# A nanobody against an immunity protein 35 domain

The site on this target, an immunity protein 35 domain-containing protein from Micromonosporaceae, posed a problem of mixed chemistry. A helix set leucines among charged side chains, nearby strands carried aromatic rings, and a loop rich in proline and threonine trailed toward the end of the chain. A nanobody had to cover nonpolar surface while compensating any polar groups that it cut off from water.

Target sequence: MTEDEARELMSRLLGTQNQIALHPFEFGWAAQEILSPEQRAQGMHVGQGVFIIDQDGVVTAHRSLPPRLIIEEYKAARQTGQTSGRQVWPTTEQPAT

Starting nanobody: EVQLLESGGGEVQPGGSLRLSCAASGSTSSQGFSSWYRQAPGKQREWVSTIFDSGFTLYAESVKGRFTISRDNAKNTLYLQMSSLRAEDTAVYYCAREERLNLDTGDRIYYWGQGTLVTVKP

This is the structural model for those sequences.
């Protein structure tokens, strides 16, 4: 996956026209939606959390912390065979019957 | 509400081709996106492919180069063209439509079809 593809994926998943900040690291990108000053002043919280996109396009949601801290948590978990964050895409939910 | 109905499943020989269709009815938002998933007997559901309203497409690594997702907006129908089919492609295929519900919580709703069975005979 390229950086441009990761940015487009996040824009579509978040449903936003705002810029997406991408912070590359060894397993992919940490992404955060950049709210305008006006949106922040209005108390908007859309896209406030950090997302990790791995090289296979799996997206995990993480807490509202600086991206560098989220990256460090993710790297530490990944090195022990674990995953930090909650997978939000692709969905893991079962179909309704 | 959105209702989805898959069709086009059946039996096929290895190396064969099938085209799945997913007809959508009901009111859909223009901001969602559509996907195919599959579930083999005794396995967890697996994502296959997604198409966004922009026309941007994504594929699981296991199907890249063999499957093509597409959409006919006039017929409100999603397609999956499957080629070079293999025994491991045997599954019930589900179409899904994702709509965003709540931006603060990140909640989304998926609408699912009932599935269409694809069997690749050895």
């Amino acid at each position: 996956m390229t950086e441009d593809e990761a940015r487009e994926l996040m824009s579509r998943l978040l449903g936003t026209q705002n810029q997406i900040a991408l912070h590359p690291f060894e397993f992919g990108w940490a992404a955060q939606e950049i709210l305008s000053p006006e949106q922040r002043a209005q108390g908007m919280h859309v896209g406030q959390g950090v997302f990790i996109i791995d090289q296979d396009g799996v997206v995990t949601a993480h807490r509202s912390l600086p991206p560098r801290l989220i990256i460090e948590e993710y790297k530490a978990a990944r090195q022990t065979g674990q995953t930090s964050g909650r997978q939000v895409w692709p969905t893991t939910e079962q179909p309704a019957t | 509400e959105v209702q989805l109905l898959e069709s086009g499943g059946g039996e096929v020989q290895p190396g064969g081709s099938l085209r799945l269709s997913c007809a959508a009815s009901g009111s859909t938002s223009s901001q969602g996106f559509s996907s195919w998933y599959r579930q083999a007997p005794g396995k967890q559901r697996e994502w296959v492919s997604t198409i966004f309203d922009s026309g941007f497409t994504l594929y699981a690594e296991s199907v890249k180069g063999r499957f093509t997702i597409s959409r006919d907006n006039a017929k409100n129908t999603l397609y999956l063209q499957m080629s070079s089919l293999r025994a491991e492609d045997t599954a019930v295929y589900y179409c899904a439509r994702e709509e965003r519900l709540n931006l603060d919580t990140g909640d989304r709703i998926y609408y699912w079809g009932q599935g269409t069975l694809v069997t690749v005979k050895p």

All structures and outcomes here were computed with a structural model and remain plausible but untested predictions. Residues are numbered sequentially along each chain, not by an antibody convention. Each round made one swap in the parent, meaning the best design up to that point.

## 1. L58I

Variant L58I, in CDR2, came out about level with the starting design in predicted affinity and was not kept. Leu58 had rested against the target's Met1, Leu9 and Trp89, and isoleucine held the latter two but let go of Met1. Elsewhere, binder Glu61 hydrogen-bonded to the Met1 backbone, binder Lys64 formed a salt bridge with target Glu5, and binder Leu103 reached target Leu14. These added contacts brought no net advantage.

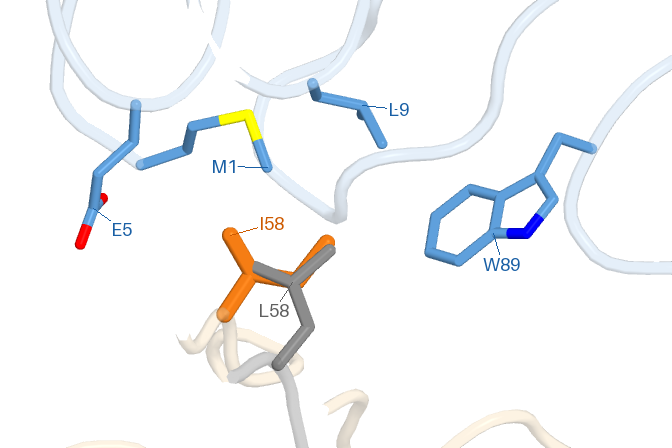
The L58I swap beside target Met1, Glu5, Leu9 and Trp89, with the old side chain in gray, the new one in orange and target residues in blue. These views use one predicted model apiece and draw its polar contacts as dashes; the text goes by what most predictions agree on, which may be fewer bonds.

## 2. E98Q

The E98Q variant was expected to keep roughly the affinity of the parent, which stayed in place. In CDR3, Glu98 had only grazed target Trp89, and glutamine did the same. Binder Leu101 gained contact with target Leu13, while binder Leu58 drew away from Trp89. The negative charge seemed to matter little in this parent.

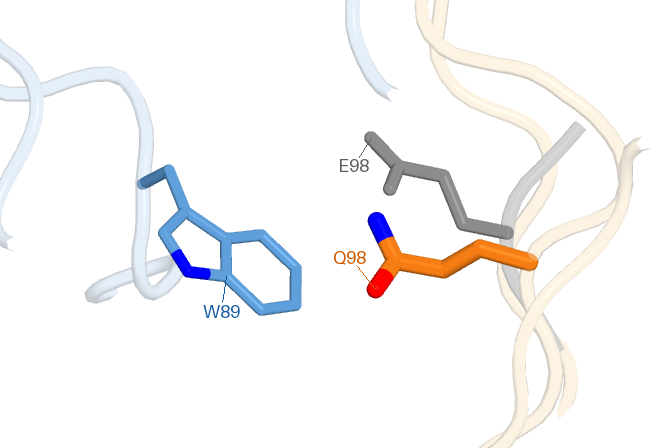
The E98Q swap beside target Trp89.

## 3. F52Y

Versus the parent, F52Y was predicted to bind far worse, and it was discarded. Phe52 of CDR2 had lain against Leu9 and Arg12 on the target helix. The tyrosine variant could not be placed reliably on the target, so its contacts were unknown. One possible explanation was that the added hydroxyl found neither room nor a hydrogen-bond partner.

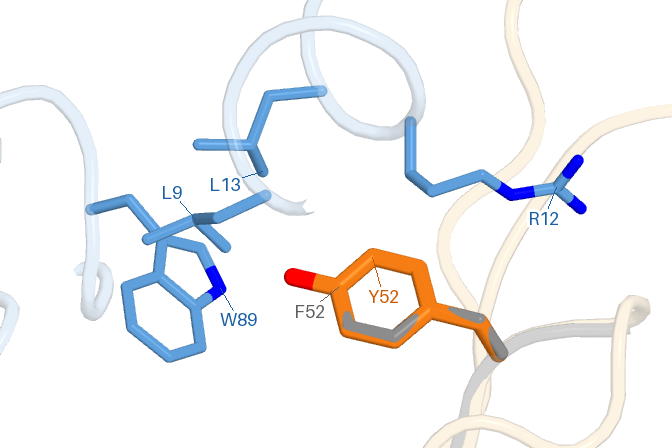
The F52Y variant laid onto the parent's pose, with target Leu9, Arg12, Leu13 and Trp89.

## 4. R100K

Variant R100K brought a gain in predicted affinity and became the parent. Arg100 in CDR3 had merely brushed target Leu13, Leu14 and Gly15, whereas lysine settled against Leu14 and Gly15. Its neighbour in the binder, Leu101, formed a backbone-to-backbone hydrogen bond with Leu13 and made contact with target Val88. Since the positive charge was conserved, the benefit probably came from shape, with the slimmer lysine letting the loop approach the end of the helix.

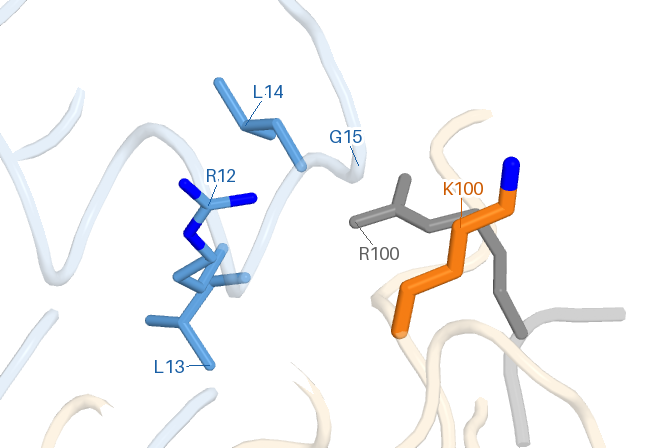
The R100K swap near target Arg12, Leu13, Leu14 and Gly15.

## 5. F33M

The F33M variant was modelled to lose affinity and was set aside. Phe33 in CDR1 had bridged the target's helical Leu13 and its strand residue Trp89. Methionine kept Leu13 and reached target Arg12 but gave up Trp89, and binder Leu101 lost target Val88. A flat, rigid ring apparently spanned helix and strand better than a flexible chain did.

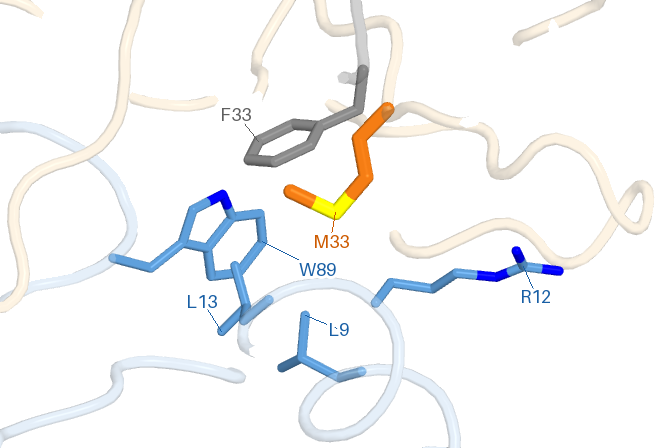
The F33M swap among target Leu9, Arg12, Leu13 and Trp89.

## 6. Y110L

Against the parent, Y110L was computed to bind about equally well, so tyrosine stayed. Both side chains at this CDR3 position leaned on target Thr91, and no other contact changed. That packing did not appear to require an aromatic ring.

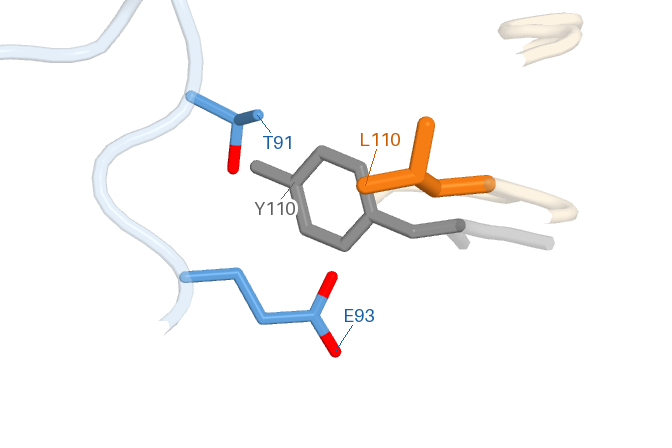
The Y110L swap beside target Thr91 and Glu93.

## 7. F56A

Variant F56A showed a loss of predicted affinity and was not carried forward. Phe56 of CDR2 had covered Glu5 and Glu8 of the target helix, while alanine scarcely reached Glu8. Binder Phe52 picked up contact with Glu8, but framework Tyr37 lost its hydrogen bond to the backbone of target Thr91. Even glutamates offer methylene groups for a ring to rest on, and uncovering them probably contributed to the loss.

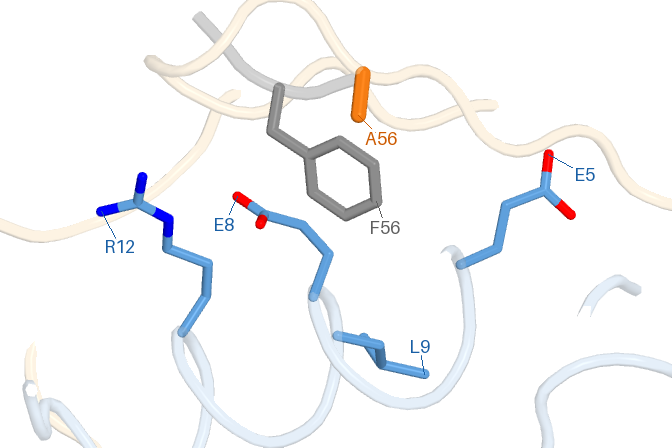
The F56A swap near target Glu5, Glu8, Leu9 and Arg12.

## 8. L101E

The L101E variant was expected to lose affinity, and the parent stood. Leu101 in CDR3 had nestled among target Leu13, Phe51 and Val88 while its backbone bonded to that of Leu13. Glutamate made no lasting contact with the target, and a new hydrogen bond from binder Ser54 to target Arg12 did not compensate. The likely obstacle was the cost of stripping water from a carboxylate in nonpolar surroundings.

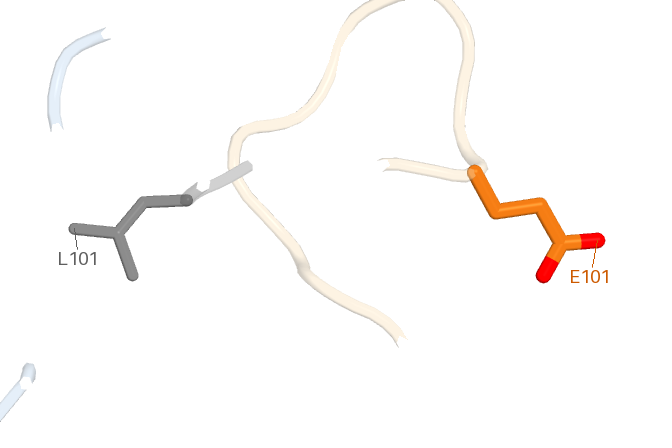
The L101E swap with the parent laid onto the variant's pose and no target residue near enough to draw.

## 9. R108P

Compared with the parent, R108P was predicted to bind worse and was dropped. Arg108 in CDR3 had hydrogen-bonded to the backbone of target Val88 and lain against Trp89. Proline only skimmed target Val88 and Thr91. It has no hydrogen-bond donor, reaches only a short way and constrains the backbone, any of which could have mattered.

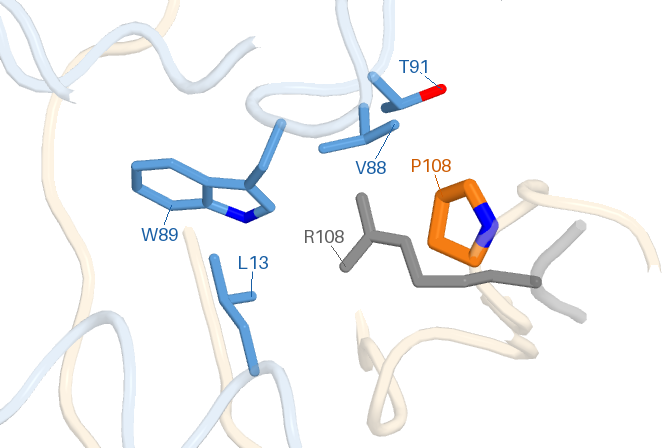
The R108P swap with target Leu13, Val88, Trp89 and Thr91.

## 10. D104Y

Variant D104Y raised predicted affinity and joined R100K in the new parent. Asp104 in CDR3 had made no persistent contact. Tyrosine fitted against the target's Leu14, His45, Gln48 and Phe51 and hydrogen-bonded to target Glu33, apparently suiting a patch that offered both nonpolar surface and an acceptor.

The surrounding contacts rearranged as well. Binder Phe52 and Leu103 both reached target Leu13, and Leu103 took over target Val88 from binder Leu101, which also lost its backbone bond to Leu13. The gain may therefore have reflected a reseated loop as well as the ring itself.

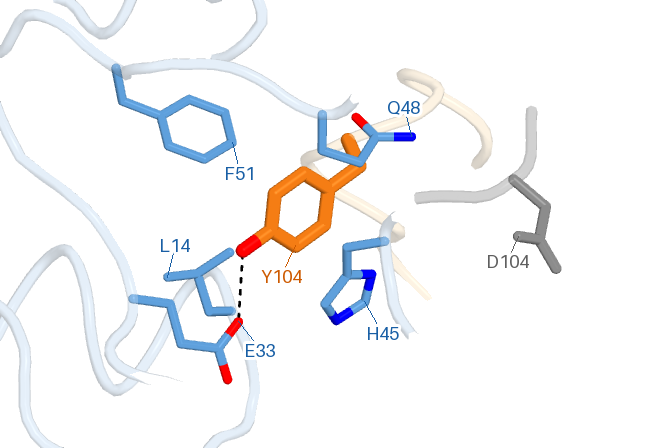
The D104Y swap with the parent laid onto the variant's pose, showing target Leu14, Glu33, His45, Gln48 and Phe51.

## 11. R108P

The R108P variant, now made in the parent carrying Tyr104, was computed to lose affinity and was again rejected. Arginine had still bonded to the backbone of target Val88, whereas proline held no stable contact. Because Arg108 no longer lay against target Trp89 in this parent, the hydrogen bond was the lost contact common to both rounds, although an effect on loop shape remained possible.

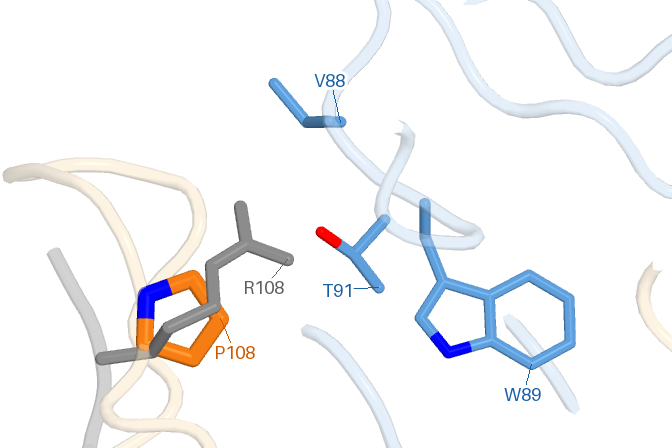
The R108P swap beside target Val88, Trp89 and Thr91.

## 12. Y104Q

Versus the parent, Y104Q was modelled to bind far worse, and tyrosine was retained. Glutamine preserved neither the packing against target Leu14, His45, Gln48 and Phe51 nor the bond to target Glu33. Binder Phe52 and Leu101 also lost target Leu13, and binder Phe56 lost target Leu9. An ability to hydrogen-bond seemed insufficient without a broad ring to hold the side chain in place.

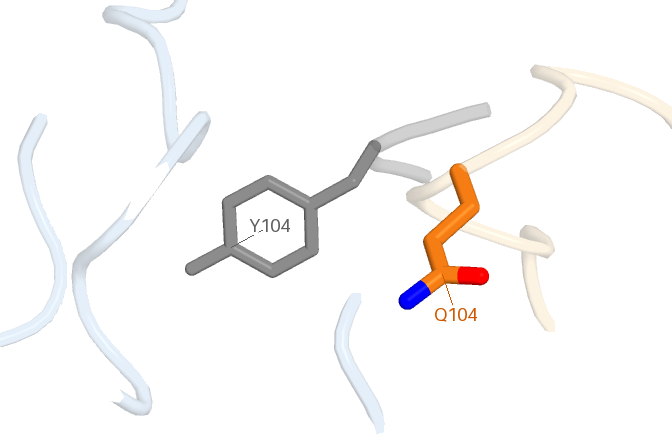
The Y104Q swap with the parent laid onto the variant's pose and no target residue within drawing range.

## 13. Y104L

Variant Y104L lowered predicted affinity and was not adopted. Leucine kept no steady hold on the patch that tyrosine had occupied, and the nanobody shifted on the target. Binder Ser54 and Glu98 formed hydrogen bonds to target Glu8 and Trp89, respectively, and binder Lys100 met target Leu14. In exchange, binder Thr50, Phe52 and Phe56 parted from target Trp89, Leu13 and Leu9, in that order. Together with the glutamine result, this suggested that neither hydrophobicity nor polarity alone could replace tyrosine.

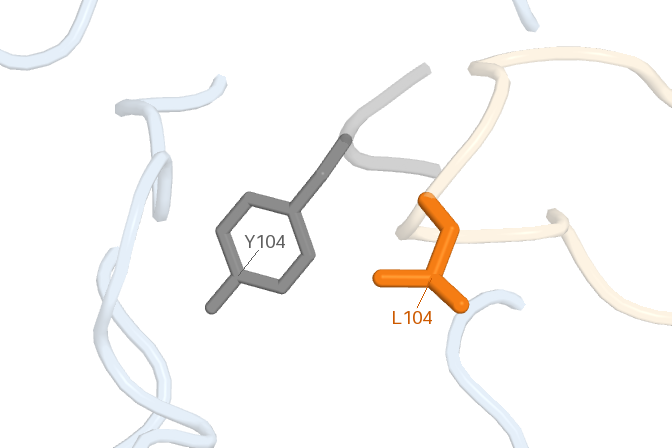
The Y104L swap with the parent laid onto the variant's pose and no target residue close enough to appear.

## 14. F56Y

The F56Y variant was predicted to lose affinity, leaving the parent unchanged. Phe56 had spread across target Glu5, Glu8 and Leu9, but tyrosine kept only Glu8, and nearby binder Leu58 lost target Met1 and Glu5. The hydroxyl may have displaced the ring in order to stay solvated. With alanine also disfavoured, the position seemed to prefer a side chain both large and nonpolar.

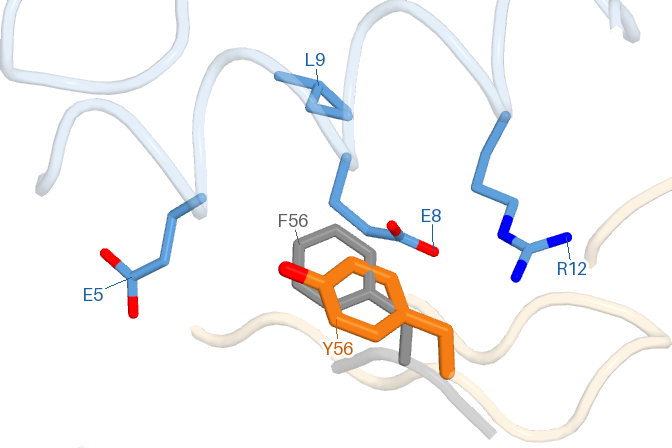
The F56Y swap near target Glu5, Glu8, Leu9 and Arg12.

## 15. Y110V

Relative to the parent, Y110V was expected to bind better, and it was carried forward. Tyr110 had both touched and hydrogen-bonded to target Thr91, whereas valine made only glancing contact with Thr91 and Glu93. Binder Glu98 and Arg108, however, now closed against Thr91.

Valine's own contacts did not explain the gain. Its small, beta-branched side chain may have made room for those neighbours or steadied an extended backbone. Leucine had been neutral here, but in an earlier parent, so the two swaps were not strictly comparable.

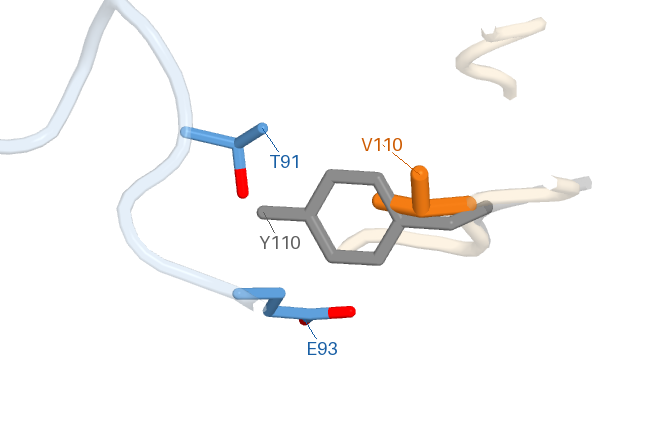
The Y110V swap beside target Thr91 and Glu93.

## 16. R108F

Variant R108F suffered a large loss of predicted affinity and was discarded. Arginine had bonded to the backbone of target Val88 and rested on Thr91. Phenylalanine lay against target Thr91 and Glu93 but lacked the hydrogen bond, and binder Glu98 lost its contact with Thr91. As with proline, the result pointed to a need for a donor that could reach the target backbone.

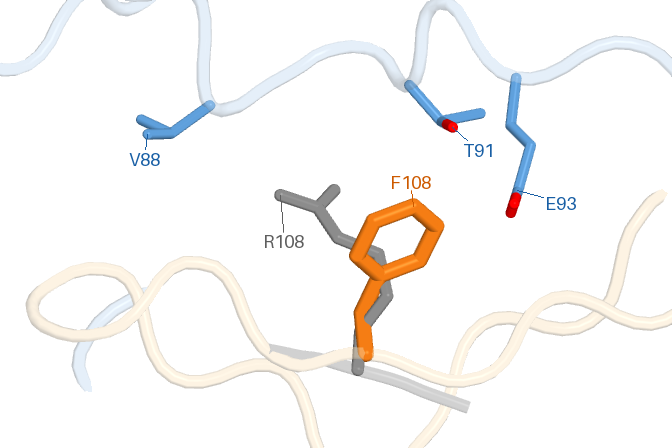
The R108F swap with target Val88, Thr91 and Glu93.

## What the target favoured

The best design overall came from round 15 and carried R100K, D104Y and Y110V, all in CDR3. It was predicted to bind far better than the start, and its interface was modelled with confidence.

Final nanobody: EVQLLESGGGEVQPGGSLRLSCAASGSTSSQGFSSWYRQAPGKQREWVSTIFDSGFTLYAESVKGRFTISRDNAKNTLYLQMSSLRAEDTAVYYCAREEKLNLYTGDRIVYWGQGTLVTVKP

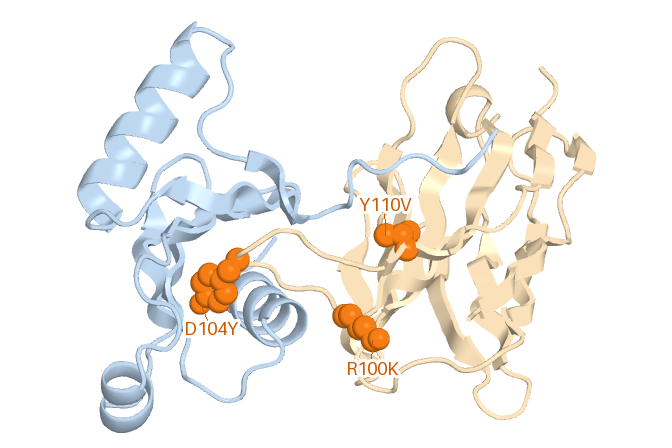
The whole final complex, with the target in pale blue, the binder in pale orange and the side chains changed by R100K, D104Y and Y110V as orange spheres.

The predictions favoured nonpolar rings along the target helix, with phenylalanine at binder positions 33, 52 and 56 and either leucine or isoleucine at 58. In CDR3 they favoured leucine at 101, tyrosine at 104 to combine packing with a bond to target Glu33, and arginine at 108 to reach the backbone of target Val88. Smaller side chains were preferred nearby, lysine over arginine at 100 and valine over tyrosine at 110.

Other binder positions supported the modelled interface but were never varied. Leu103 covered target Leu13, Leu14, Phe51 and Val88, while Tyr37, Arg45, Trp47, Thr50 and Trp112 held the target stretch from Trp89 to Pro95.

The swaps to avoid, by these predictions, were those that added a hydroxyl at binder position 52 or 56, removed the ring at 33, 56 or 104, put a negative charge at 101, or gave up the hydrogen-bond donor at 108.